The starting design is a nanobody (VHH) of 121 residues, modelled against a DUF5666 domain-containing protein from Lacibacter. The target sequence may be just one domain of that protein.

Target: MKPLFIPLLISFLFLGLTSRSQSVTEKDFRLMIDGKIYSDTVNLITVSDLLKMKTVTVNFTWINVKSLVIYYQPAFCEASIQRCTTNILCNDAKDLTKKMKPGDIVGISADEAVNRQGVKVYIKEVFFRIK

Starting nanobody: QVQLVESGGGSVQAGGSLRLSCAASGYTDSIFLMAWFRQAPGKGDERVAVILPLPDFTNYADSVKGRFTISQDNAKNTVYLQMNSLKPEDTALYYCASALNIRALLDGLNWGQGTQVTVSS

In silico complex, binder last:
Amino acid sequence: MKPLFIPLLISFLFLGLTSRSQSVTEKDFRLMIDGKIYSDTVNLITVSDLLKMKTVTVNFTWINVKSLVIYYQPAFCEASIQRCTTNILCNDAKDLTKKMKPGDIVGISADEAVNRQGVKVYIKEVFFRIK
Amino acid sequence: QVQLVESGGGSVQAGGSLRLSCAASGYTDSIFLMAWFRQAPGKGDERVAVILPLPDFTNYADSVKGRFTISQDNAKNTVYLQMNSLKPEDTALYYCASALNIRALLDGLNWGQGTQVTVSS
């Protein structure tokens, strides 16, 4: 039994394991906002910086974000939801963003996102707390 | 799929306390939103408390602020409503609701069956 055969056998097993473990699932999808991936916990942001955000995409280019839904939760008022009909953060959403105060929560999510076959996929939303 | 089961309701004298529980099953990851609602006889639904587990955010109806506390136990997928200083006007069917993600709010919440709370003077 030779050491060189052990590396070859390990490489064969690794090829089998890697081919099985390389599949992409919905859990791998992350939103990108203007090309940046945000923490999957809570991100602190100012209203000014949130207002500068424009384009929402996904970290896998074949996933197409068709529309957005944004969740607004003021600390002391009822929540509201704003839809945008493209992957661009719309003026109606910016109008709500302007009203946010420190401590308020804003969540950005895909309303509809699809793969190459046009099948809807889920992407984890991104949360911001206003600072 | 997602099932919500409330417990902890009952009868109590004014000034007393109760703790409601809402156990969620069928979730694989974090839940975006959990909420407690109540419906008093002959009245519409009132949102009592909301928790967003991920951003660790809570919100309360004015009628219960300072008396009720919503909290969660992530390890058990359970949300609680601690109700202190109960008043007769708190008498209602209390039920929990959830949404897995923001998009799900557009399709409506997942609802539990409810647990009765009765507060007598």

Residues are numbered sequentially along each chain, without an antibody numbering scheme. All structures and binding outcomes here are computed, and none has been checked by experiment.

The nanobody lays its three binding loops, the CDRs, across the target's strands and neighbouring loops. From CDR1, Phe32 rests on target Tyr71 and Phe127. In CDR2, Leu52 meets target Tyr71, Leu54 and Pro55 reach target Phe127, and Phe57 and Asn59 lie by target Ala75. From CDR3, Ile102, Leu105 and Leu106 cover a patch that includes target Val69, Tyr71 and Ile81, while Arg103 forms a salt bridge with target Asp111. This design is the first running best.

## Mutant 1: position 54

The swap is leucine 54 to arginine in CDR2, where the leucine lies against target Thr41 and Phe127. Predicted binding is stronger, and this mutant becomes the running best.

Arg54 keeps the contact with target Phe127, reaches Lys124, forms a salt bridge with Glu125 and hydrogen-bonds to the backbone of Asp40 and Glu125. Arginine probably suits this spot because its long stem can cover nonpolar surface while its charged tip finds polar partners.

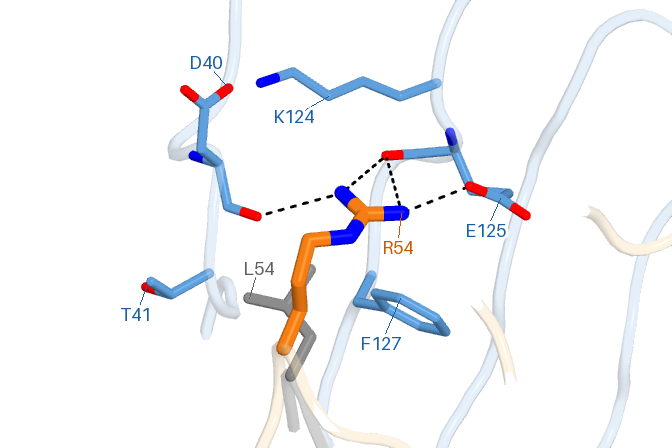
Leucine 54 to arginine, with the old side chain in gray, the new one in orange, and target Asp40, Thr41, Lys124, Glu125 and Phe127 in blue. Only one of the repeated predictions is pictured each time, with dashes for its possible hydrogen bonds; only those that persist from model to model count as bonds in the text.

## Mutant 2: positions 57 and 101

Phenylalanine 57 to isoleucine is paired with asparagine 101 to threonine. Phe57 touches target Gln73, Ala75 and Ile105, and Asn101 touches target Tyr122. The modelled interaction gets weaker, so neither swap is kept.

Thr101 still meets target Tyr122, but Ile57 retains only target Ile105, and binder Pro55 loses its backbone hydrogen bond to target Arg129. Losing the broad ring is a plausible cause, though the two swaps cannot be separated.

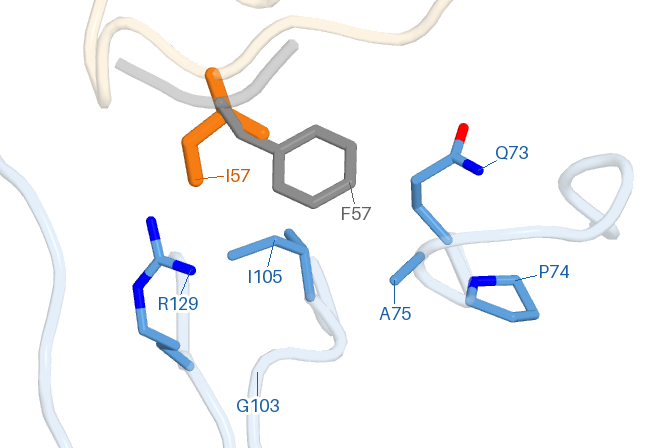
Phenylalanine 57 to isoleucine, with target Gln73, Ala75, Ile105 and Arg129 among the residues drawn.

## Mutant 3: positions 29 and 52

Here the swaps are aspartate 29 to isoleucine and leucine 52 to valine. Asp29 only grazes target Tyr122, while Leu52 sits against target Tyr71 and Ile105. Predicted binding is sharply reduced, and the running best stands.

Ile29 settles against target Tyr122, Val52 meets target Tyr71 and Phe127, and binder Phe32 loses target Glu125. Valine may fill its space less well, or the aspartate may help shape CDR1. The contacts alone do not explain so large a drop.

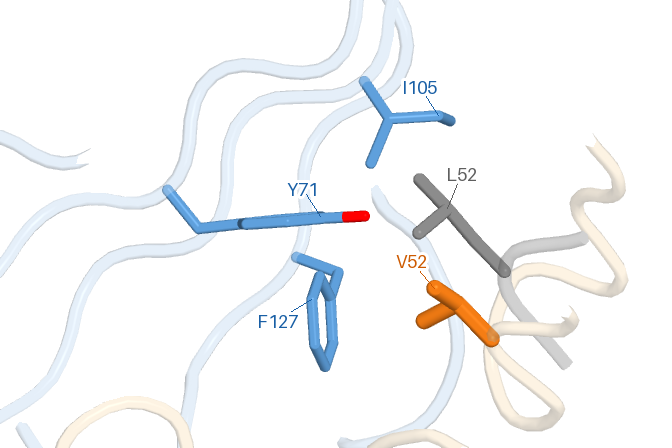
Leucine 52 to valine, beside target Tyr71, Ile105 and Phe127.

## Mutant 4: position 32

Swapping phenylalanine 32 to tyrosine adds a hydroxyl to a ring that touches target Tyr71, Glu125 and Phe127. Predicted binding is much weaker, and the swap is dropped.

Tyr32 stays on both target rings, though here it misses Glu125. One possible reason for the penalty is that the site has neither room nor a good partner for the hydroxyl.

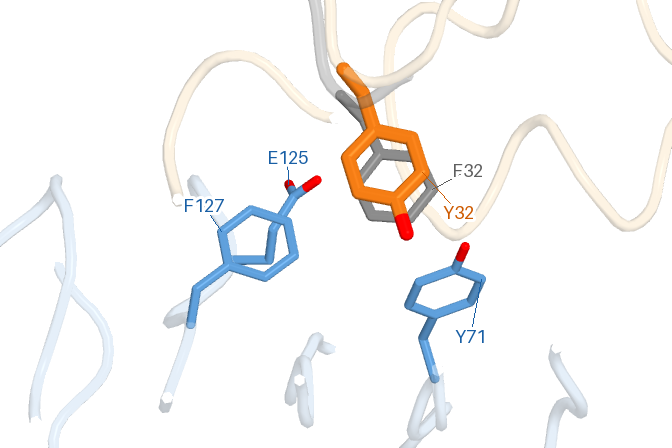
Phenylalanine 32 to tyrosine, beside target Tyr71, Glu125 and Phe127.

## Mutant 5: positions 30 and 55

This mutant combines serine 30 to arginine with proline 55 to isoleucine. Ser30 has no consistent partner on the target. Pro55 touches target Val42 and Phe127, and its backbone hydrogen-bonds to target Arg129. Predicted binding is improved, and both swaps join Arg54 in the running best.

Arg30 reaches target Tyr122. Ile55 gives up the hydrogen bond but spreads across target Thr41, Val42, Ile105 and Phe127, a largely nonpolar patch that should suit a branched hydrocarbon. Either swap, or both, may supply the gain.

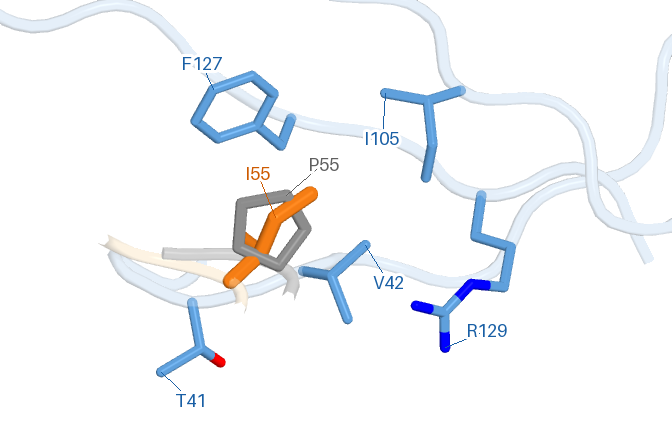
Proline 55 to isoleucine, among target Thr41, Val42, Ile105, Phe127 and Arg129.

## Mutant 6: positions 59 and 103

The swaps are asparagine 59 to isoleucine and arginine 103 to lysine. Asn59 hydrogen-bonds to the backbone of target Ala75. Arg103 pairs with target Asp111 but also lies near the positive charge of target Arg83. Predicted binding is essentially unchanged, so the running best stays.

Ile59 leans on target Gln73. Lys103 trades the salt bridge for a hydrogen bond to the backbone of target Asp111 and is no longer close to Arg83. Both swaps may be neutral, or their effects may cancel.

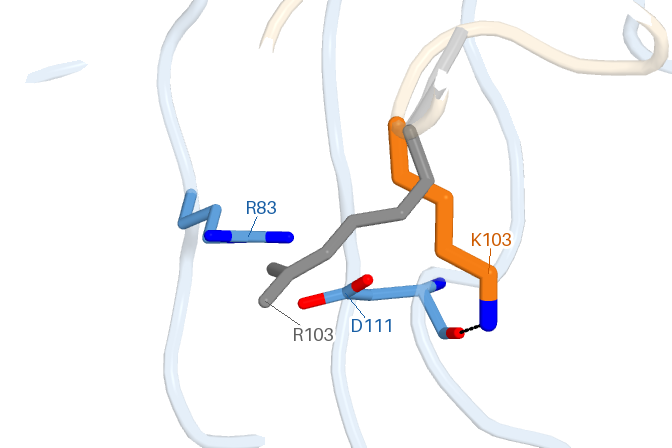
Arginine 103 to lysine, near target Arg83 and Asp111.

## Mutant 7: position 52

Next is leucine 52 to phenylalanine. In the running best, the leucine touches target Tyr71 and Phe127. The modelled interaction gets weaker, and leucine is retained.

Phe52 meets the same target rings, and binder Phe57 picks up target Arg129. No lost contact accounts for the result, but a larger, rigid side chain may fit this space less comfortably.

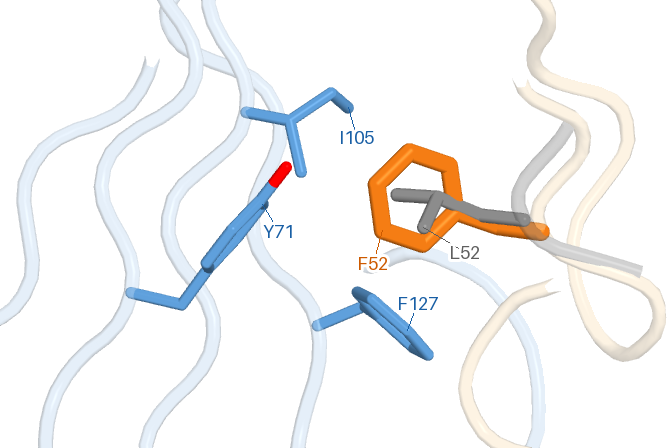
Leucine 52 to phenylalanine, beside target Tyr71, Ile105 and Phe127.

## Mutant 8: position 32

The swap phenylalanine 32 to asparagine puts a small amide where the ring meets target Tyr71, Glu125 and Phe127. The mutant has far weaker predicted binding and is set aside.

Asn32 hydrogen-bonds to target Glu125 but leaves both aromatic residues, and binder Leu52 also loses target Phe127. Binder Ile102 gains contacts with target Glu125 and Phe127, yet these apparently cannot replace the ring.

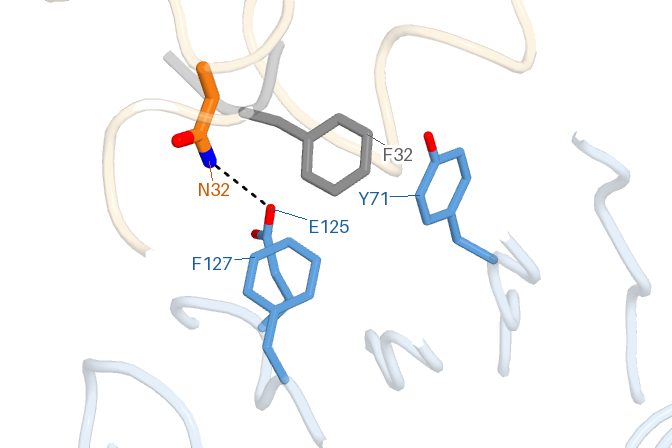
Phenylalanine 32 to asparagine, beside target Tyr71, Glu125 and Phe127.

## Mutant 9: position 33

The swap is leucine 33 to aspartate, at a CDR1 residue that just brushes target Tyr71. Predicted binding is greatly reduced, and the running best is kept.

The mutant cannot be placed reliably on the target, so there are no new contacts to interpret. Leu33 may support the surrounding loops, a role that a short, charged side chain would fill poorly.

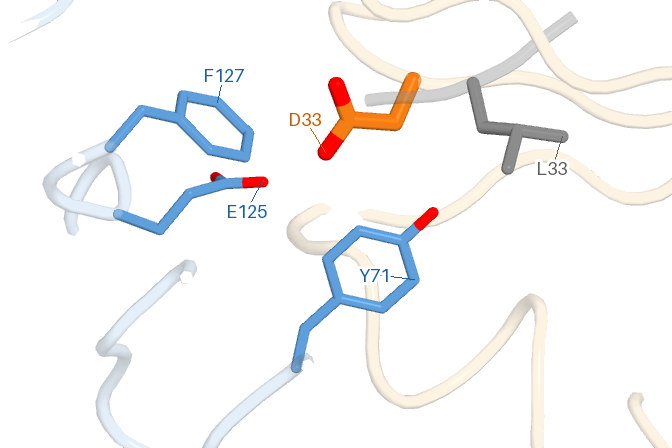
Leucine 33 to aspartate, with target Tyr71, Glu125 and Phe127.

## Mutant 10: position 104

In CDR3, alanine 104 to glutamate changes a residue with no regular target contact. Predicted binding stays about level, and the swap is not adopted.

Glu104 finds no partner either, while binder Ile102 gains target Ile81 and loses Gly107. The new charge probably faces solvent, where it matters little.

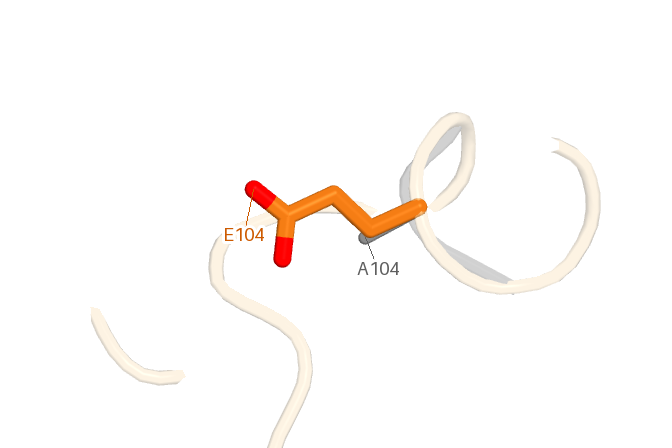
Alanine 104 to glutamate, with no target residue near enough to be drawn.

## Mutant 11: positions 52 and 59

Leucine 52 to tryptophan comes with asparagine 59 to threonine. Leu52 lies against target Tyr71 and Phe127, and Asn59 bonds to the backbone of target Ala75. The modelled interaction gets much weaker, and both swaps are discarded.

Trp52 keeps the target rings and extends to target Gln73, which binder Phe57 loses. Thr59 makes no lasting contact, and binder Leu106 leaves target Arg83. Crowding by tryptophan would agree with mutant 7, but the threonine may contribute too.

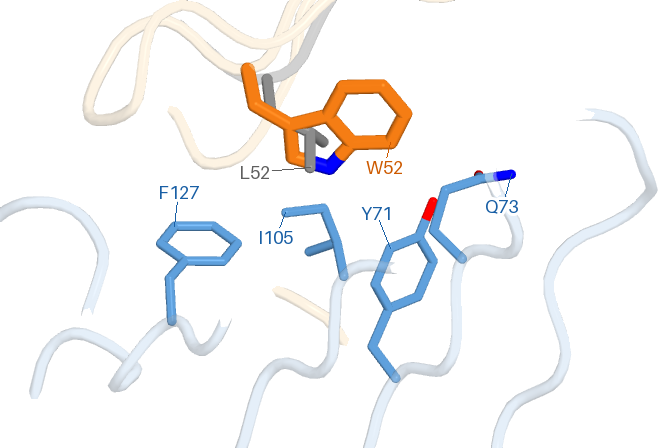
Leucine 52 to tryptophan, among target Tyr71, Gln73, Ile105 and Phe127.

## Mutant 12: positions 33 and 100

The swaps are leucine 33 to valine and leucine 100 to phenylalanine. Both leucines make only glancing contact, Leu33 with target Tyr71 and Leu100 with target Tyr122. Predicted binding is weaker, leaving the running best in place.

Val33 drops out of contact, and Phe100 still only skims target Tyr122. These small differences explain little, so either swap may be disturbing the nanobody's own loops.

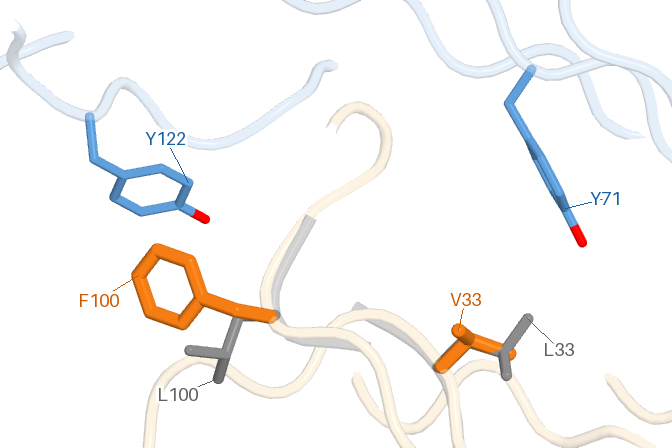
Leucine 100 to phenylalanine and leucine 33 to valine, with target Tyr71 and Tyr122.

## Mutant 13: position 103

Swapping arginine 103 to glutamine removes a charge that pairs with target Asp111 and lies close to target Arg83. There is no appreciable change in predicted binding, and arginine stays.

Gln103 touches target Val69 and hydrogen-bonds to Asp111 and to the backbone of Ala110 and Asp111. The salt bridge thus seems replaceable, perhaps because hydrogen bonds and relief from the nearby like charge make up for it.

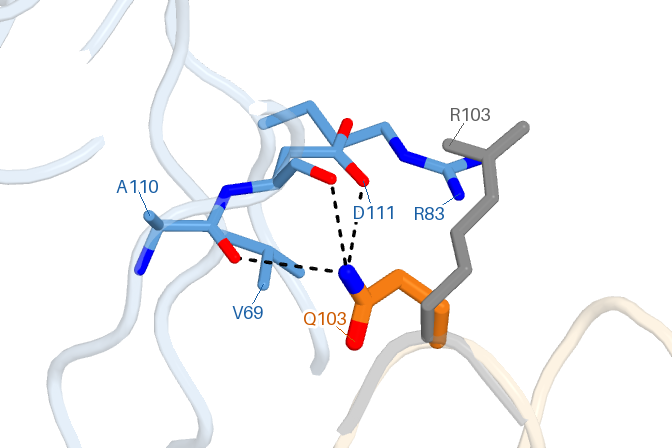
Arginine 103 to glutamine, among target Val69, Arg83, Ala110 and Asp111.

## Mutant 14: position 32

With phenylalanine 32 to lysine, a flexible, positive side chain replaces the ring against target Tyr71, Glu125 and Phe127. Predicted binding is heavily reduced, so the swap goes no further.

Lys32 touches only target Tyr122 and forms no salt bridge with Glu125. Binder Leu52 again loses target Phe127. As with asparagine, leaving the aromatic surface uncovered is the likely cost.

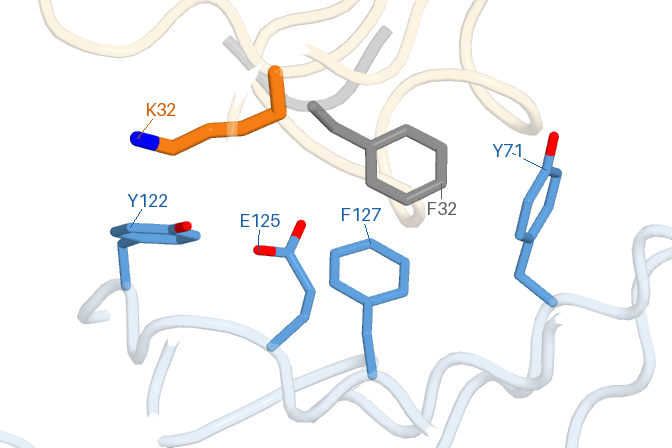
Phenylalanine 32 to lysine, with target Tyr71, Tyr122, Glu125 and Phe127.

## Mutant 15: positions 55 and 106

This mutant carries isoleucine 55 to valine and leucine 106 to methionine. Ile55 covers target Thr41, Val42, Ile105 and Phe127, and Leu106 touches target Ile81 and Arg83. The modelled interaction gets weaker, and neither swap carries forward.

Met106 keeps the leucine's partners, whereas the shorter Val55 loses target Thr41 and Ile105. That points toward the valine, although an effect of the methionine cannot be excluded.

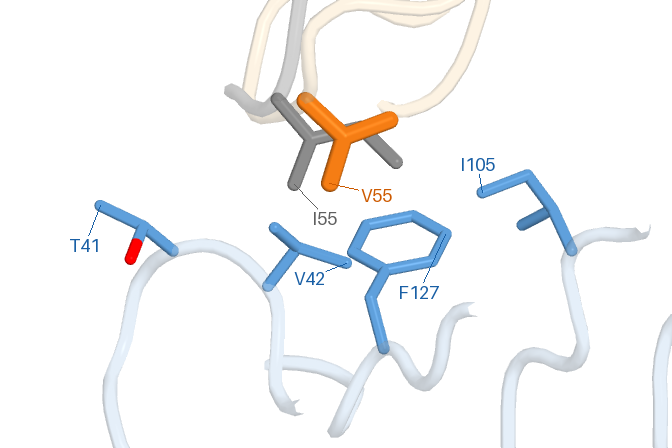
Isoleucine 55 to valine, among target Thr41, Val42, Ile105 and Phe127.

## Mutant 16: position 32

The swap phenylalanine 32 to tyrosine returns, now in a design containing Arg30 and Ile55. The phenylalanine still touches target Tyr71, Glu125 and Phe127. Predicted binding is again much weaker, and phenylalanine remains.

This time Tyr32 keeps all those partners, so losing Glu125 cannot explain both tyrosine results. Binder Leu52 loses target Tyr71, and binder Ile102 loses target Ser109. The hydroxyl may be awkward to bury or may nudge its neighbours, but the contacts do not settle which.

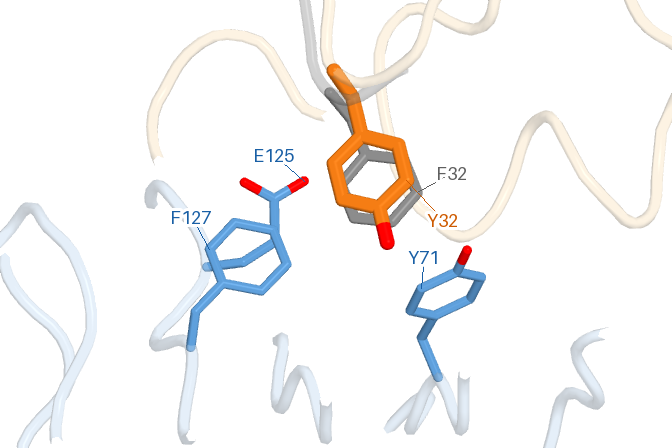
Phenylalanine 32 to tyrosine, with target Tyr71, Glu125 and Phe127 alongside.

## Mutant 17: positions 55 and 57

Isoleucine 55 to valine is now combined with phenylalanine 57 to leucine. Ile55 touches target Thr41, Val42, Ile105 and Phe127, while Phe57 touches target Gln73 and Ile105. The mutant shows greatly reduced predicted binding, and the running best holds.

Val55 again loses target Thr41 and Ile105, and Leu57 keeps the ring's partners with a smaller surface. Shrinking both residues may leave target Ile105 poorly covered, though their separate shares are unknown.

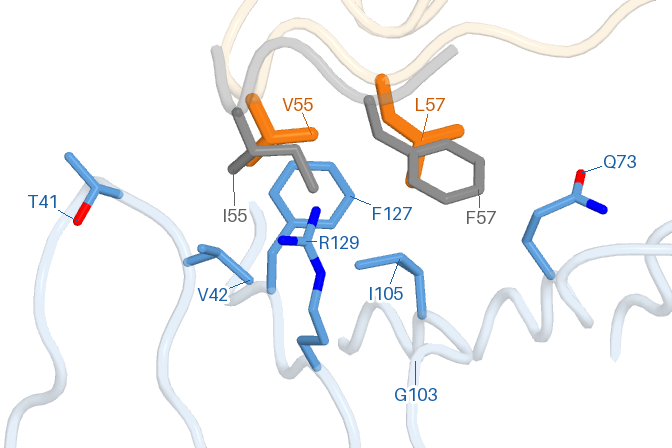
Isoleucine 55 to valine and phenylalanine 57 to leucine, with target Thr41, Val42, Gln73, Ile105 and Phe127 among the residues drawn.

## Mutant 18: position 59

The swap is asparagine 59 to valine, removing the amide that hydrogen-bonds to the backbone of target Ala75. Predicted binding is stronger, and the mutant becomes the running best.

Val59 rests against target Gln73. A compact nonpolar contact may be worth more here than a hydrogen bond that water could also supply. Isoleucine made the same contact in mutant 6 without a net gain, but it is larger and came with a second swap.

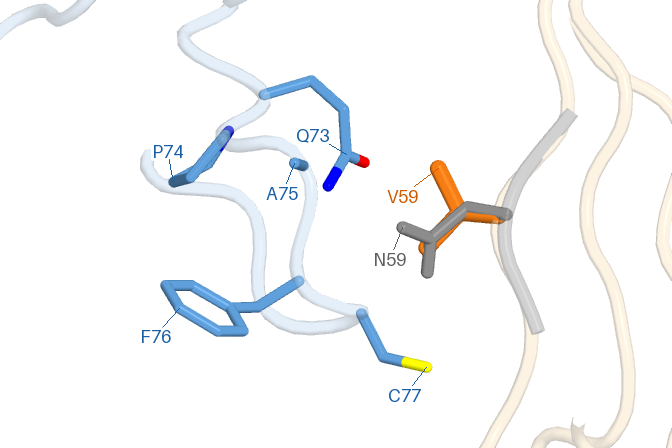
Asparagine 59 to valine, beside target Gln73, Pro74, Ala75, Phe76 and Cys77.

## The overall best and what the target wants

Mutant 18 is the overall best. It carries serine 30 to arginine, leucine 54 to arginine, proline 55 to isoleucine and asparagine 59 to valine. Its predicted binding is far stronger than that of the starting design, and its interface is modelled with confidence. In this model, binder Arg30 also forms a salt bridge with target Glu26.

Final nanobody: QVQLVESGGGSVQAGGSLRLSCAASGYTDRIFLMAWFRQAPGKGDERVAVILPRIDFTVYADSVKGRFTISQDNAKNTVYLQMNSLKPEDTALYYCASALNIRALLDGLNWGQGTQVTVSS

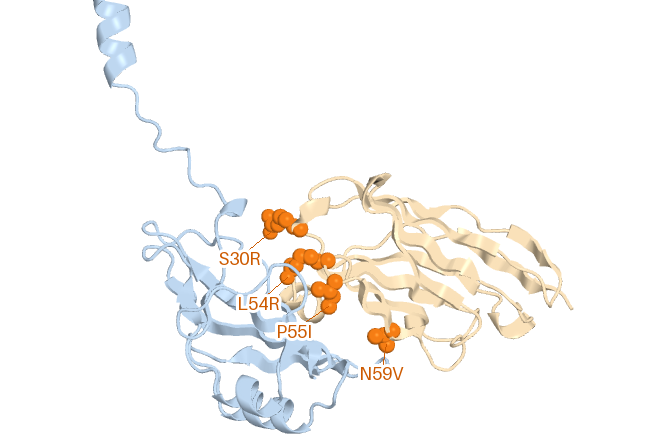
The whole final complex, with the target in pale blue, the nanobody in pale orange and the side chains that differ from the start as orange spheres.

The predictions favor close nonpolar coverage of target Tyr71, Phe127 and Ile105. On the binder, that means phenylalanine at 32 and leucine at 52, with isoleucine at 55 and phenylalanine at 57 supported only by paired swaps. Binder Ile102, Leu105 and Leu106 extend the coverage toward target Val69 and Ile81, though the first two were never varied.

Around this core, the models favor arginine at binder position 54, reaching target Glu125 and nearby backbone, and valine at 59, against target Gln73. Arginine at 30 fits, but its own contribution is untested. Binder position 103 accepts arginine or glutamine beside target Asp111, and 104 tolerates glutamate.

The predictions argue against a hydroxyl, amide or positive charge at binder position 32, aromatic bulk at 52 and aspartate at 33. Less certainly, they also discourage smaller side chains at 52, 55 and 57.